# A minibinder against a sigma-70 factor

Our starting design is a 79-residue minibinder that lays its third and fourth helices against a largely helical surface of its target, the DNA-directed RNA polymerase sigma-70 factor from Micromonosporaceae.

Starting design: SLFERLVELMRQGRPEAAERLIREHIHDSAEAYIYMGRALFAFEDAERAGDPEIARAADQLLQMLRRIYEEYREEEARQ

Target: MPDQTFDEFVHAALPALSRYAYALTGERAAADDLIQDTLVKVAGAWRRVHRDGSPLAYARTTMLNTYLSAWRIRRRRPVSVPMEVDWPSPDAYGPVDVRDQLRRALDALPRAQRAVLVLGFLDDLSDEEIAAMLDRRPATVRSLRHRGLAALRRQLDSDQVEGGPYARR

Predicted starting complex, target first:
């Protein structure tokens, strides 16, 4: 519609796009880069996309395809946080551990598996909707979700057990 | 949605009601794990939005779901 400018669209859409970008990338700098790359592409297509009536859906799909098409997140985290060389206590309660474990497990997934899980976790899309968005068959999306969940469960179960083959009984 | 109800129950300080609702609708470790992922993202979103009450509720829900997940995993491993 001629009433909405690109700048007005960005203001309205940024909260939703930020949720997806952060869920996919796991860190602020990489999420900001993904958002910027996405918005550049939406800006370049703005007249067509606005006229066709679905700019947020286009932006979301563009973000996911940008993420999947060999987006290289500068993932090389500093080897550690130098000022806090403090490990969690072996007796530590679980809240911080669980969040860190889940985030690490998501960050370890292949990008396609992570994207399918993130879209499903955000409760926005069915497997068929995800399949249409990514131009893949629903069976492929179900397989990606199944493998992604299995990998996450394996990682979480491994982190629960401190060292030793005895935990694998 | 069920997830939004769970977060609101936790925000209201009604964890027993939230746990009852979880056990009525979530019956295996795979499904519990999906809800753990939702709770993680709700926490992250609430922190970015500067909403500490929702962030705390989502984190508490995550802890509850983690415990239930492990309970279901143990039951499944015995079978």
């Amino acid at each position: 519609m001629p009433d909405q400018t690109f700048d007005e669209f960005v203001h309205a859409a940024l909260p939703a796009l930020s949720r997806y970008a952060y869920a996919l990338t796991g860190e602020r700098a990489a999420a900001d880069d993904l958002i910027q790359d996405t918005l550049v592409k939406v800006a370049g297509a703005w007249r067509r996309v606005h006229r066709d009536g679905s700019p947020l859906a286009y932006a979301r799909t563009t973000m996911l395809n940008t993420y999947l098409s060999a987006w290289r997140i500068r993932r090389r985290r500093p080897v550690s946080v130098p000022m806090e060389v403090d490990w969690p206590s072996p007796d530590a309660y679980g809240p911080v551990d669980v969040r860190d474990q889940l985030r690490r497990a998501l960050d370890a997934l292949p990008r396609a598996q992570r994207a399918v899980l993130v879209l499903g976790f955000l409760d926005d899309l069915s497997d068929e909707e995800i399949a249409a968005m990514l131009d893949r068959r629903p069976a492929t999306v179900r397989s990606l979700r199944h493998r992604g969940l299995a990998a996450l469960r394996r990682q979480l179960d491994s982190d629960q057990v401190e060292g030793g083959p005895y935990a694998r009984r | 949605s069920l997830f939004e109800r769970l977060v609101e129950l936790m925000r209201q300080g009604r964890p027993e009601a939230a746990e009852r609702l979880i056990r009525e609708h979530i019956h295996d470790s795979a499904e519990a794990y999906i809800y753990m992922g939702r709770a993680l993202f709700a926490f992250e979103d609430a922190e970015r939005a500067g909403d500490p009450e929702i962030a705390r509720a989502a984190d508490q829900l995550l802890q509850m779901l983690r415990r239930i997940y492990e309970e279901y995993r143990e039951e499944e491993a015995r079978q």

Helix 3 puts Tyr33, Leu40 and Phe41 against a hydrophobic stretch that includes target Leu102, Phe121 and Leu152. Helix 4 adds Leu62 and salt bridges to target Arg99 and Asp157.

All the structures and binding outcomes here are computed, not measured. Each trial makes one or more swaps in the binder and is compared with the best design so far, the reference.

## Along helix 3

We begin with Ala30→Glu, at an alanine that only grazes target Arg153. What this variant does to predicted binding is improve it, and it becomes the reference. Glu30 rests against target Leu149, so the longer side chain may reach surface that alanine cannot.

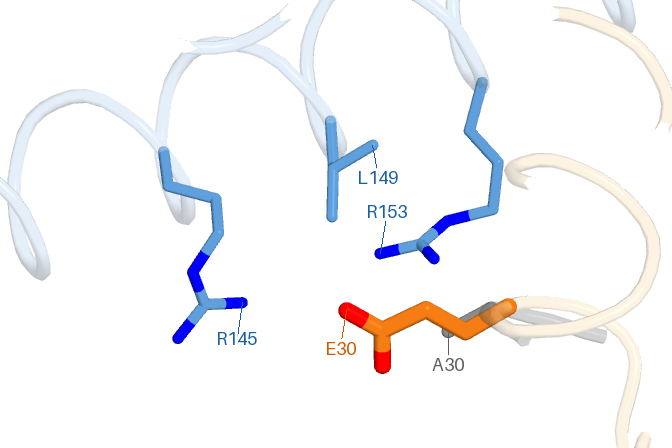
Ala30→Glu near target Arg145, Leu149 and Arg153, with the old side chain gray, the new one orange and target residues blue. Throughout, dashed lines are the polar contacts of just the one model drawn; the text counts only contacts that most of the models share.

Next comes Phe43→His, where the phenyl ring lies against target Arg99. Predicted affinity decreases. Histidine still meets that arginine, but its smaller, more polar ring may cover it less well. Binder Glu70 also loses a hydrogen bond to target Gln160.

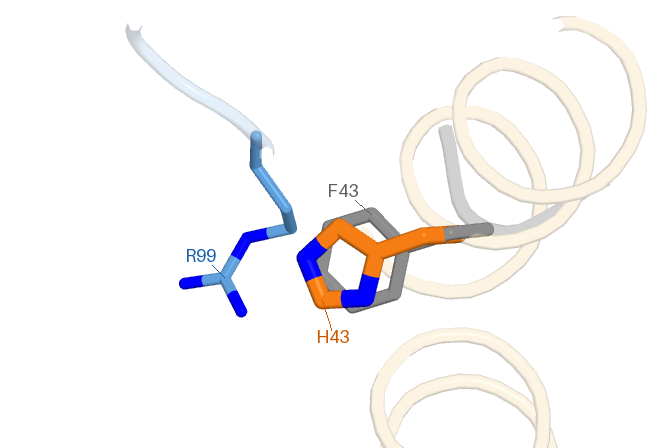
Phe43→His beside target Arg99.

Glu44→Gln changes a residue that forms a salt bridge with target Arg103. With this swap, the modelled interaction is severely undermined. Glutamine finds no lasting partner, and binder Glu70 again loses its hydrogen bond. Since the two side chains are similar in size, the missing charge is the likely cause.

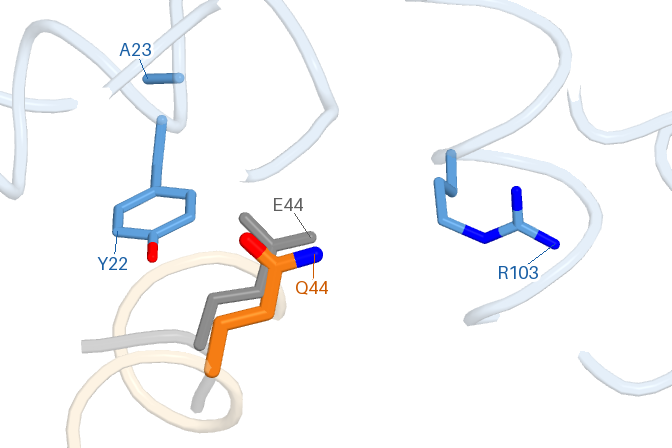
Glu44→Gln with target Tyr22, Ala23 and Arg103.

Now take a pair, Arg38→Lys/Leu40→Tyr. Arg38 touches target Phe121 and pairs with Asp124, while Leu40 sits against target Arg99, Leu102 and Arg103. Per the model, the pair probably enhances recognition of the target, and both swaps carry forward. Lys38 keeps the old contacts and adds a hydrogen bond to the backbone of target Phe121, while the larger Tyr40 extends to target Leu106. Either could explain the gain.

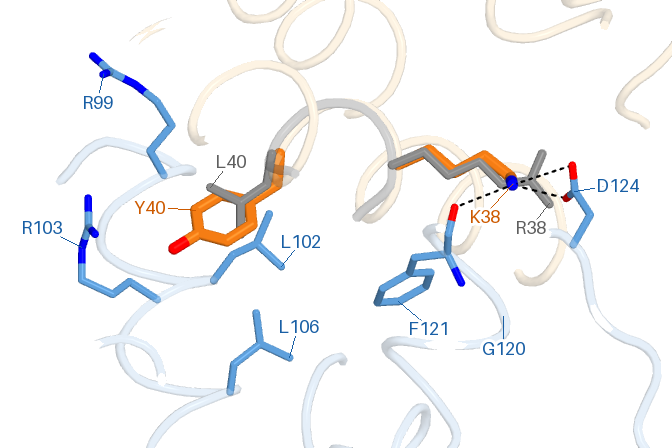
Arg38→Lys/Leu40→Tyr among target Arg99, Leu102, Arg103, Leu106, Phe121 and Asp124.

## The arginines of helix 4

In Arg66→Ile, the original arginine lies along target Val98 and Leu156 and hydrogen-bonds to Gln101. The effect on predicted binding is to reduce it sharply. Isoleucine keeps only the Val98 contact, and binder Leu62 and Tyr69 come away from target Val98 and Leu156, respectively. Arginine's reach and polar tip may help seat this whole helix.

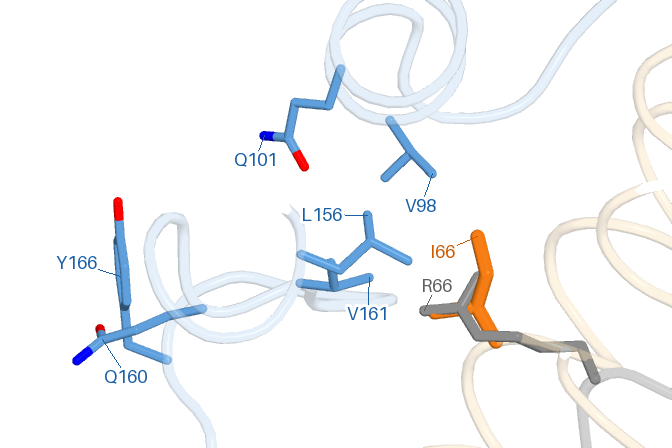
Arg66→Ile near target Val98, Gln101 and Leu156.

Further along is Arg73→Lys, where arginine pairs with target Asp157 but sits near the like charge of target Arg153. Computed affinity is about maintained, and the reference keeps Arg73. Lysine touches Asp157 and preserves the salt bridge, suggesting that either positive side chain serves.

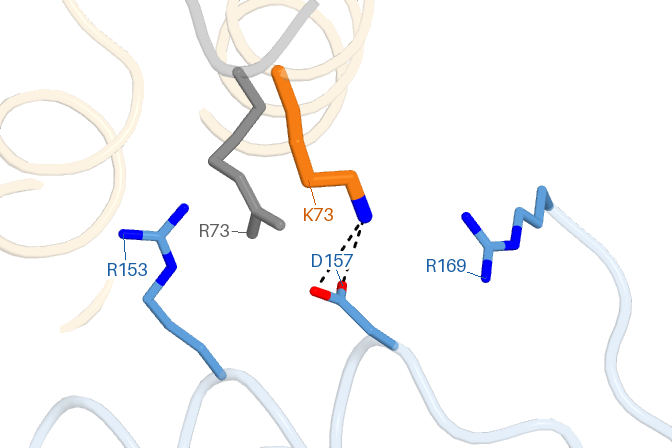
Arg73→Lys with target Arg153 and Asp157.

## Around target Tyr22 and Phe121

Back on helix 3, Arg48→Met replaces a side chain that leans on target Tyr22. The swap is predicted to undermine the interaction. Methionine leans on the same ring, so the contacts do not explain the loss.

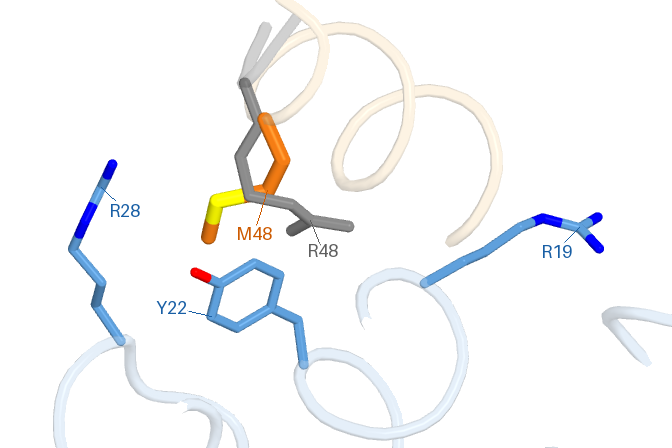
Arg48→Met near target Arg19, Tyr22 and Arg28.

Consider Ile34→Leu/Glu44→Asp. Ile34 touches target Phe121, while Glu44 has no persistent partner in the current reference. According to the model, the pair probably impairs recognition greatly. Leu34 still meets Phe121, and Asp44 just brushes target Tyr22. Altered branching or a shorter acid could matter, but the contacts offer no clear cause.

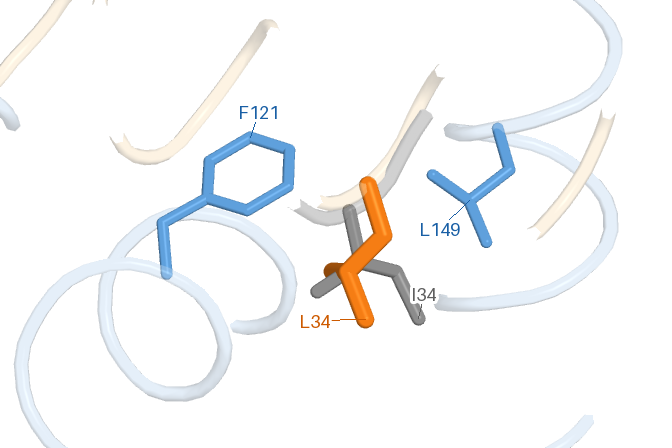
Ile34→Leu beside target Phe121 and Leu149.

With Lys38→Phe, we change the lysine that touches target Phe121, bonds to its backbone and pairs with Asp124. This variant reduces predicted binding drastically. The model cannot place it with confidence, so its new contacts are unknown. A plausible reason is that a phenyl ring can supply neither the hydrogen bond nor the salt bridge.

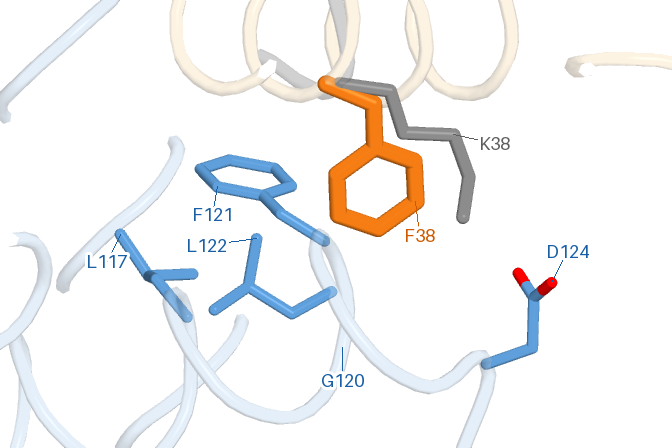
Lys38→Phe, laid onto the earlier design's pose, near target Gly120, Phe121 and Asp124.

The next trial is Phe41→Leu/Asp59→Glu. Phe41 nestles among target Ala23, Leu106, Val118, Phe121 and Leu122, and Asp59, on helix 4, pairs with target Arg99. Expected affinity falls relative to the reference. Glu59 retains the salt bridge, whereas Leu41 no longer reaches Leu106 or Val118. An underfilled pocket seems likely, though neither swap is tested alone.

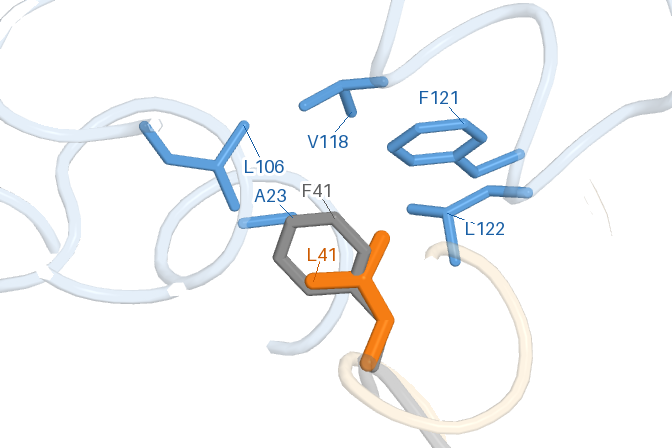
Phe41→Leu among target Ala23, Leu106, Val118, Phe121 and Leu122.

Glu30→Asp/Lys38→Arg keeps both charges. In the reference, Glu30 touches target Leu149 and pairs with Arg145, while Lys38 holds target Phe121 and Asp124. Owing to these swaps, the modelled interaction is weakened. Asp30 trades both its partners for a salt bridge to target Arg153, while Arg38 retains the backbone bond and salt bridge. That points toward the shorter acid without clearing the arginine.

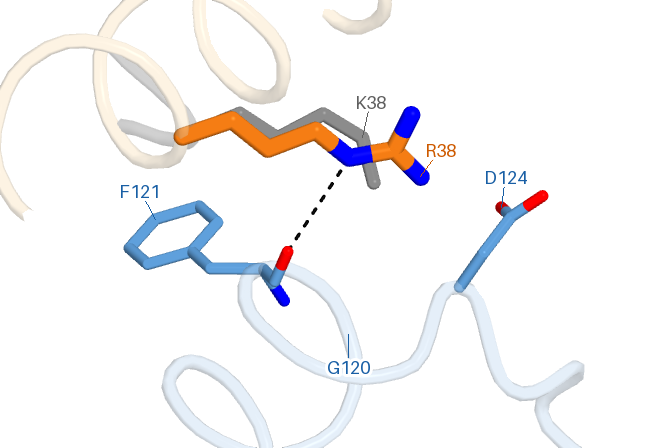
Lys38→Arg with target Gly120, Phe121 and Asp124.

Lys38→Thr/Arg67→Gln changes that same lysine along with a helix 4 arginine that has no regular contact with the target. The model says recognition is probably much impaired. Thr38 only skims target Phe121, and Gln67 remains unengaged. Short and neutral, threonine presumably cannot replace lysine's polar bonds, although the second swap may contribute.

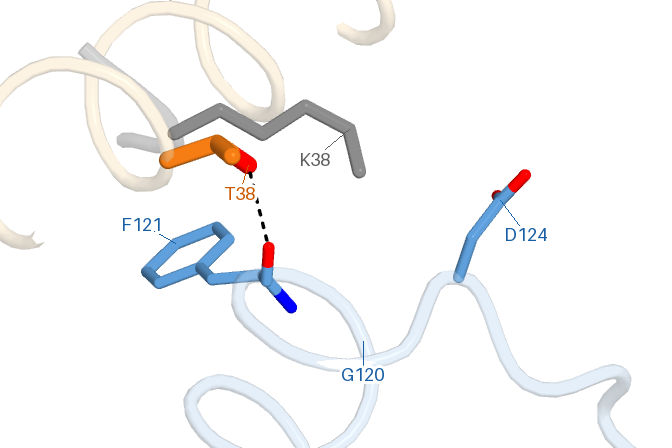
Lys38→Thr with target Gly120, Phe121 and Asp124.

In Met36→Ile/Arg48→Tyr, the methionine lightly touches target Val98, Leu102 and Leu156, and the arginine rests on target Tyr22. What the pair does to computed binding is reduce it steeply. Tyr48 spreads over target Ser18, Tyr22 and Arg28, while Ile36 only grazes Leu102. Binder Tyr33 gains a backbone bond to target Arg153, but it and Leu62 both leave target Leu102, and binder Glu30 leaves target Leu149. Either swap may be unsettling the central packing.

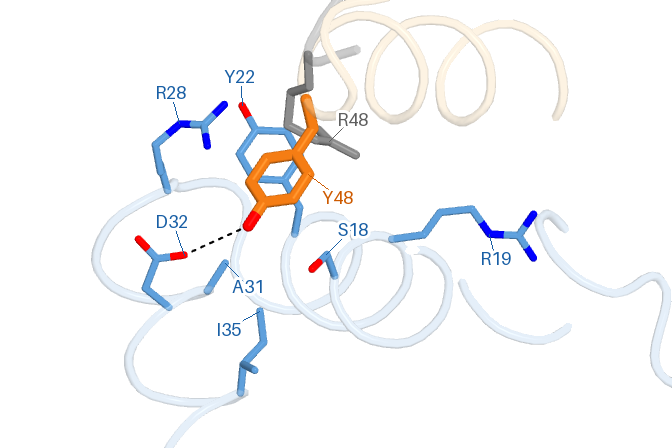
Arg48→Tyr near target Ser18, Tyr22 and Arg28.

## Beside target Val98

Leu62→Trp enlarges a helix 4 residue that fits against target Val98, Arg99 and Leu102. Predicted affinity decreases sharply. Tryptophan keeps only Val98. Meanwhile, binder Lys38 loses its backbone bond to target Phe121, and binder Tyr40 parts from target Arg103 and Leu106. The bulky ring probably wedges the surfaces apart.

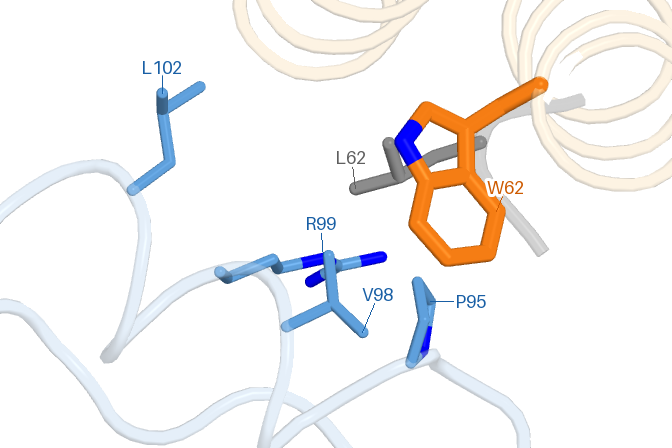
Leu62→Trp against target Pro95, Val98, Arg99 and Leu102.

Next door, Gln63→Arg alters a residue that scarcely reaches target Val98. The computed interaction is essentially undisturbed, and the reference stays. Arginine settles against Val98 but approaches the positive charge of target Arg99, so the two effects may cancel.

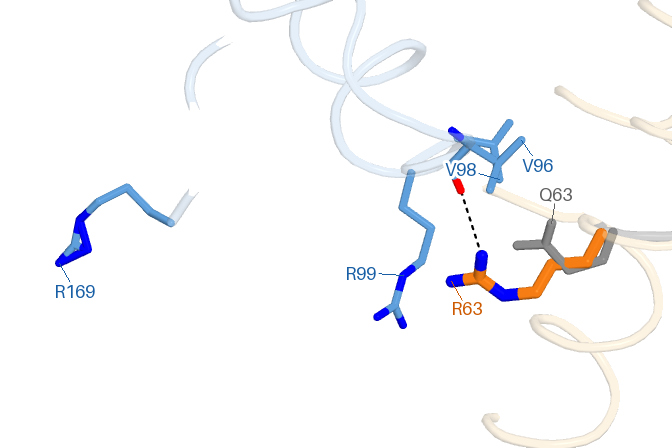
Gln63→Arg near target Val96, Val98 and Arg99.

## The hydrophobic face of helix 3

Now we try Tyr33→Leu. The tyrosine contacts target Leu102, Leu152, Arg153 and Leu156 and hydrogen-bonds to the Leu152 backbone. Per the model, the swap probably enhances recognition, and it joins the reference. Leu33 sits against target Leu149, Leu152 and Arg153. Binder Arg73 gains contact with target Arg153, while binder Arg66 loses target Leu156. A compact aliphatic side chain may fit this patch well enough to outweigh the lost hydrogen bond.

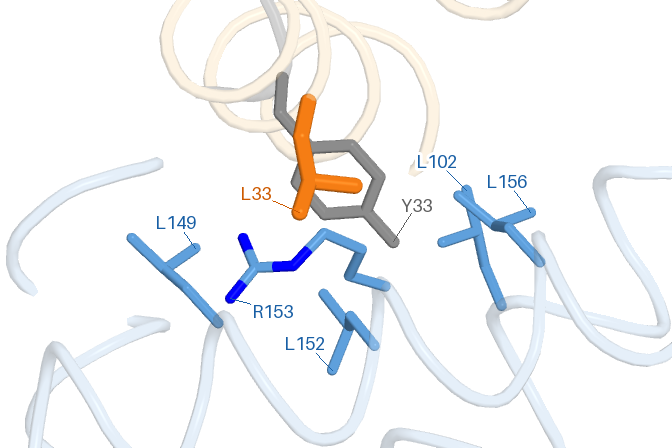
Tyr33→Leu among target Leu102, Leu149, Leu152, Arg153 and Leu156.

Phe41→Trp/Arg48→Glu changes the ring in the pocket by target Val118 and the arginine on target Tyr22. The variant reduces predicted binding by a wide margin. Trp41 keeps the same neighbours, while Glu48 leaves Tyr22 for a salt bridge with target Arg28. Crowding in the pocket or the loss of arginine could be responsible, and we cannot separate them.

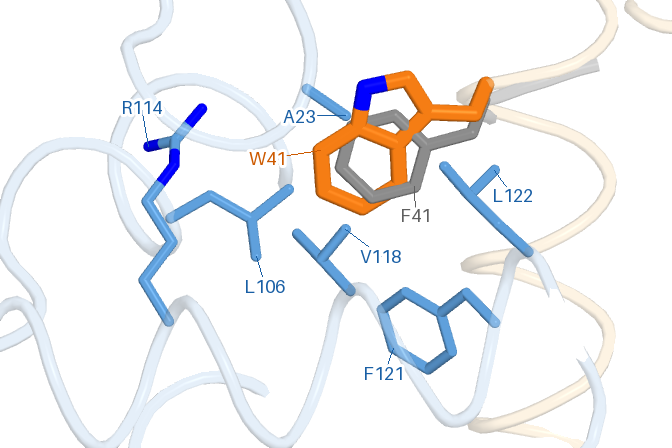
Phe41→Trp among target Ala23, Leu106, Val118, Phe121 and Leu122.

In Leu33→Ile/Phe43→Asp, the leucine touches target Leu149, Leu152 and Arg153, and the phenylalanine covers target Arg99. Modelled affinity is roughly maintained, so neither swap is kept. Ile33 shifts from target Leu149 to Leu156, and binder Ser29 gains a hydrogen bond to target Arg153. Binder Asp43 and Glu47 now pair with Arg99, which lets go of binder Asp59. This looks like an exchange of partners with little net gain.

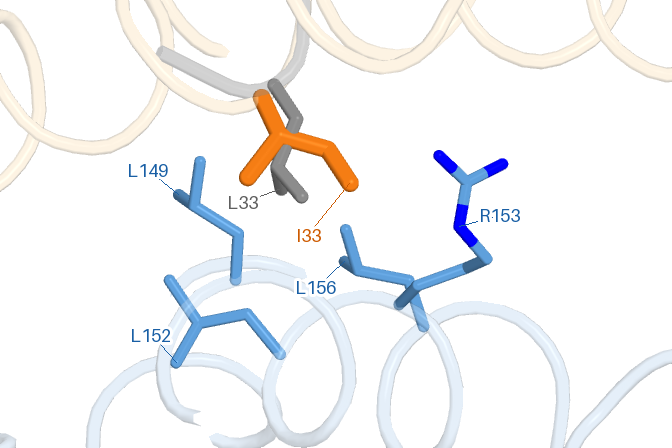
Leu33→Ile with target Leu149, Leu152, Arg153 and Leu156.

## The whole interface

The best design overall carries Ala30→Glu/Tyr33→Leu/Arg38→Lys/Leu40→Tyr. It is predicted to bind far better than the starting design, with a confidently modelled interface.

Final design: SLFERLVELMRQGRPEAAERLIREHIHDSEEALIYMGKAYFAFEDAERAGDPEIARAADQLLQMLRRIYEEYREEEARQ

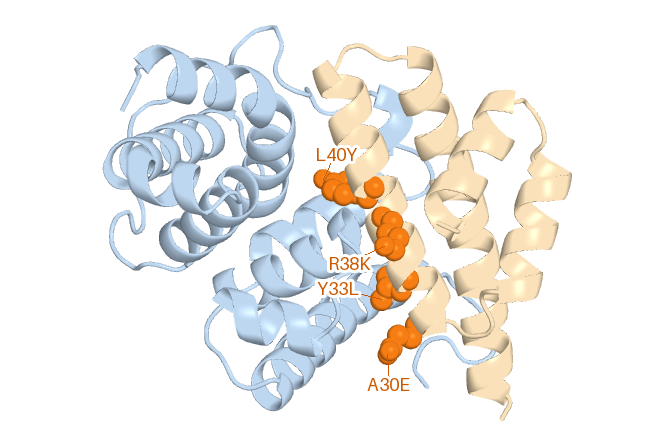
The final complex, with the target pale blue, the binder pale orange and side chains that differ from the start as orange spheres.

So what does this target want? At the centre, the predictions favor hydrophobic side chains of well-matched size: Phe41 in the pocket by target Val118, Leu62 against target Leu102, and Leu33 against target Leu152. They also favor Tyr40 together with Lys38, whose amine reaches target Asp124 and the backbone of Gly120 and Phe121.

Around that centre, they favor long, charged side chains: Glu30 by target Leu149, Arg48 on target Tyr22, and Arg66 bonding to target Gln101. Glu44 appears worth keeping, though it has no stable contact in the final model. There is more latitude at binder position 63, and position 73 accepts arginine or lysine.

The predictions argue against tryptophan at binder position 62, histidine at 43, and uncharged replacements at 38, 44, 48 or 66. They also suggest caution over any new contact that comes at the expense of the central packing.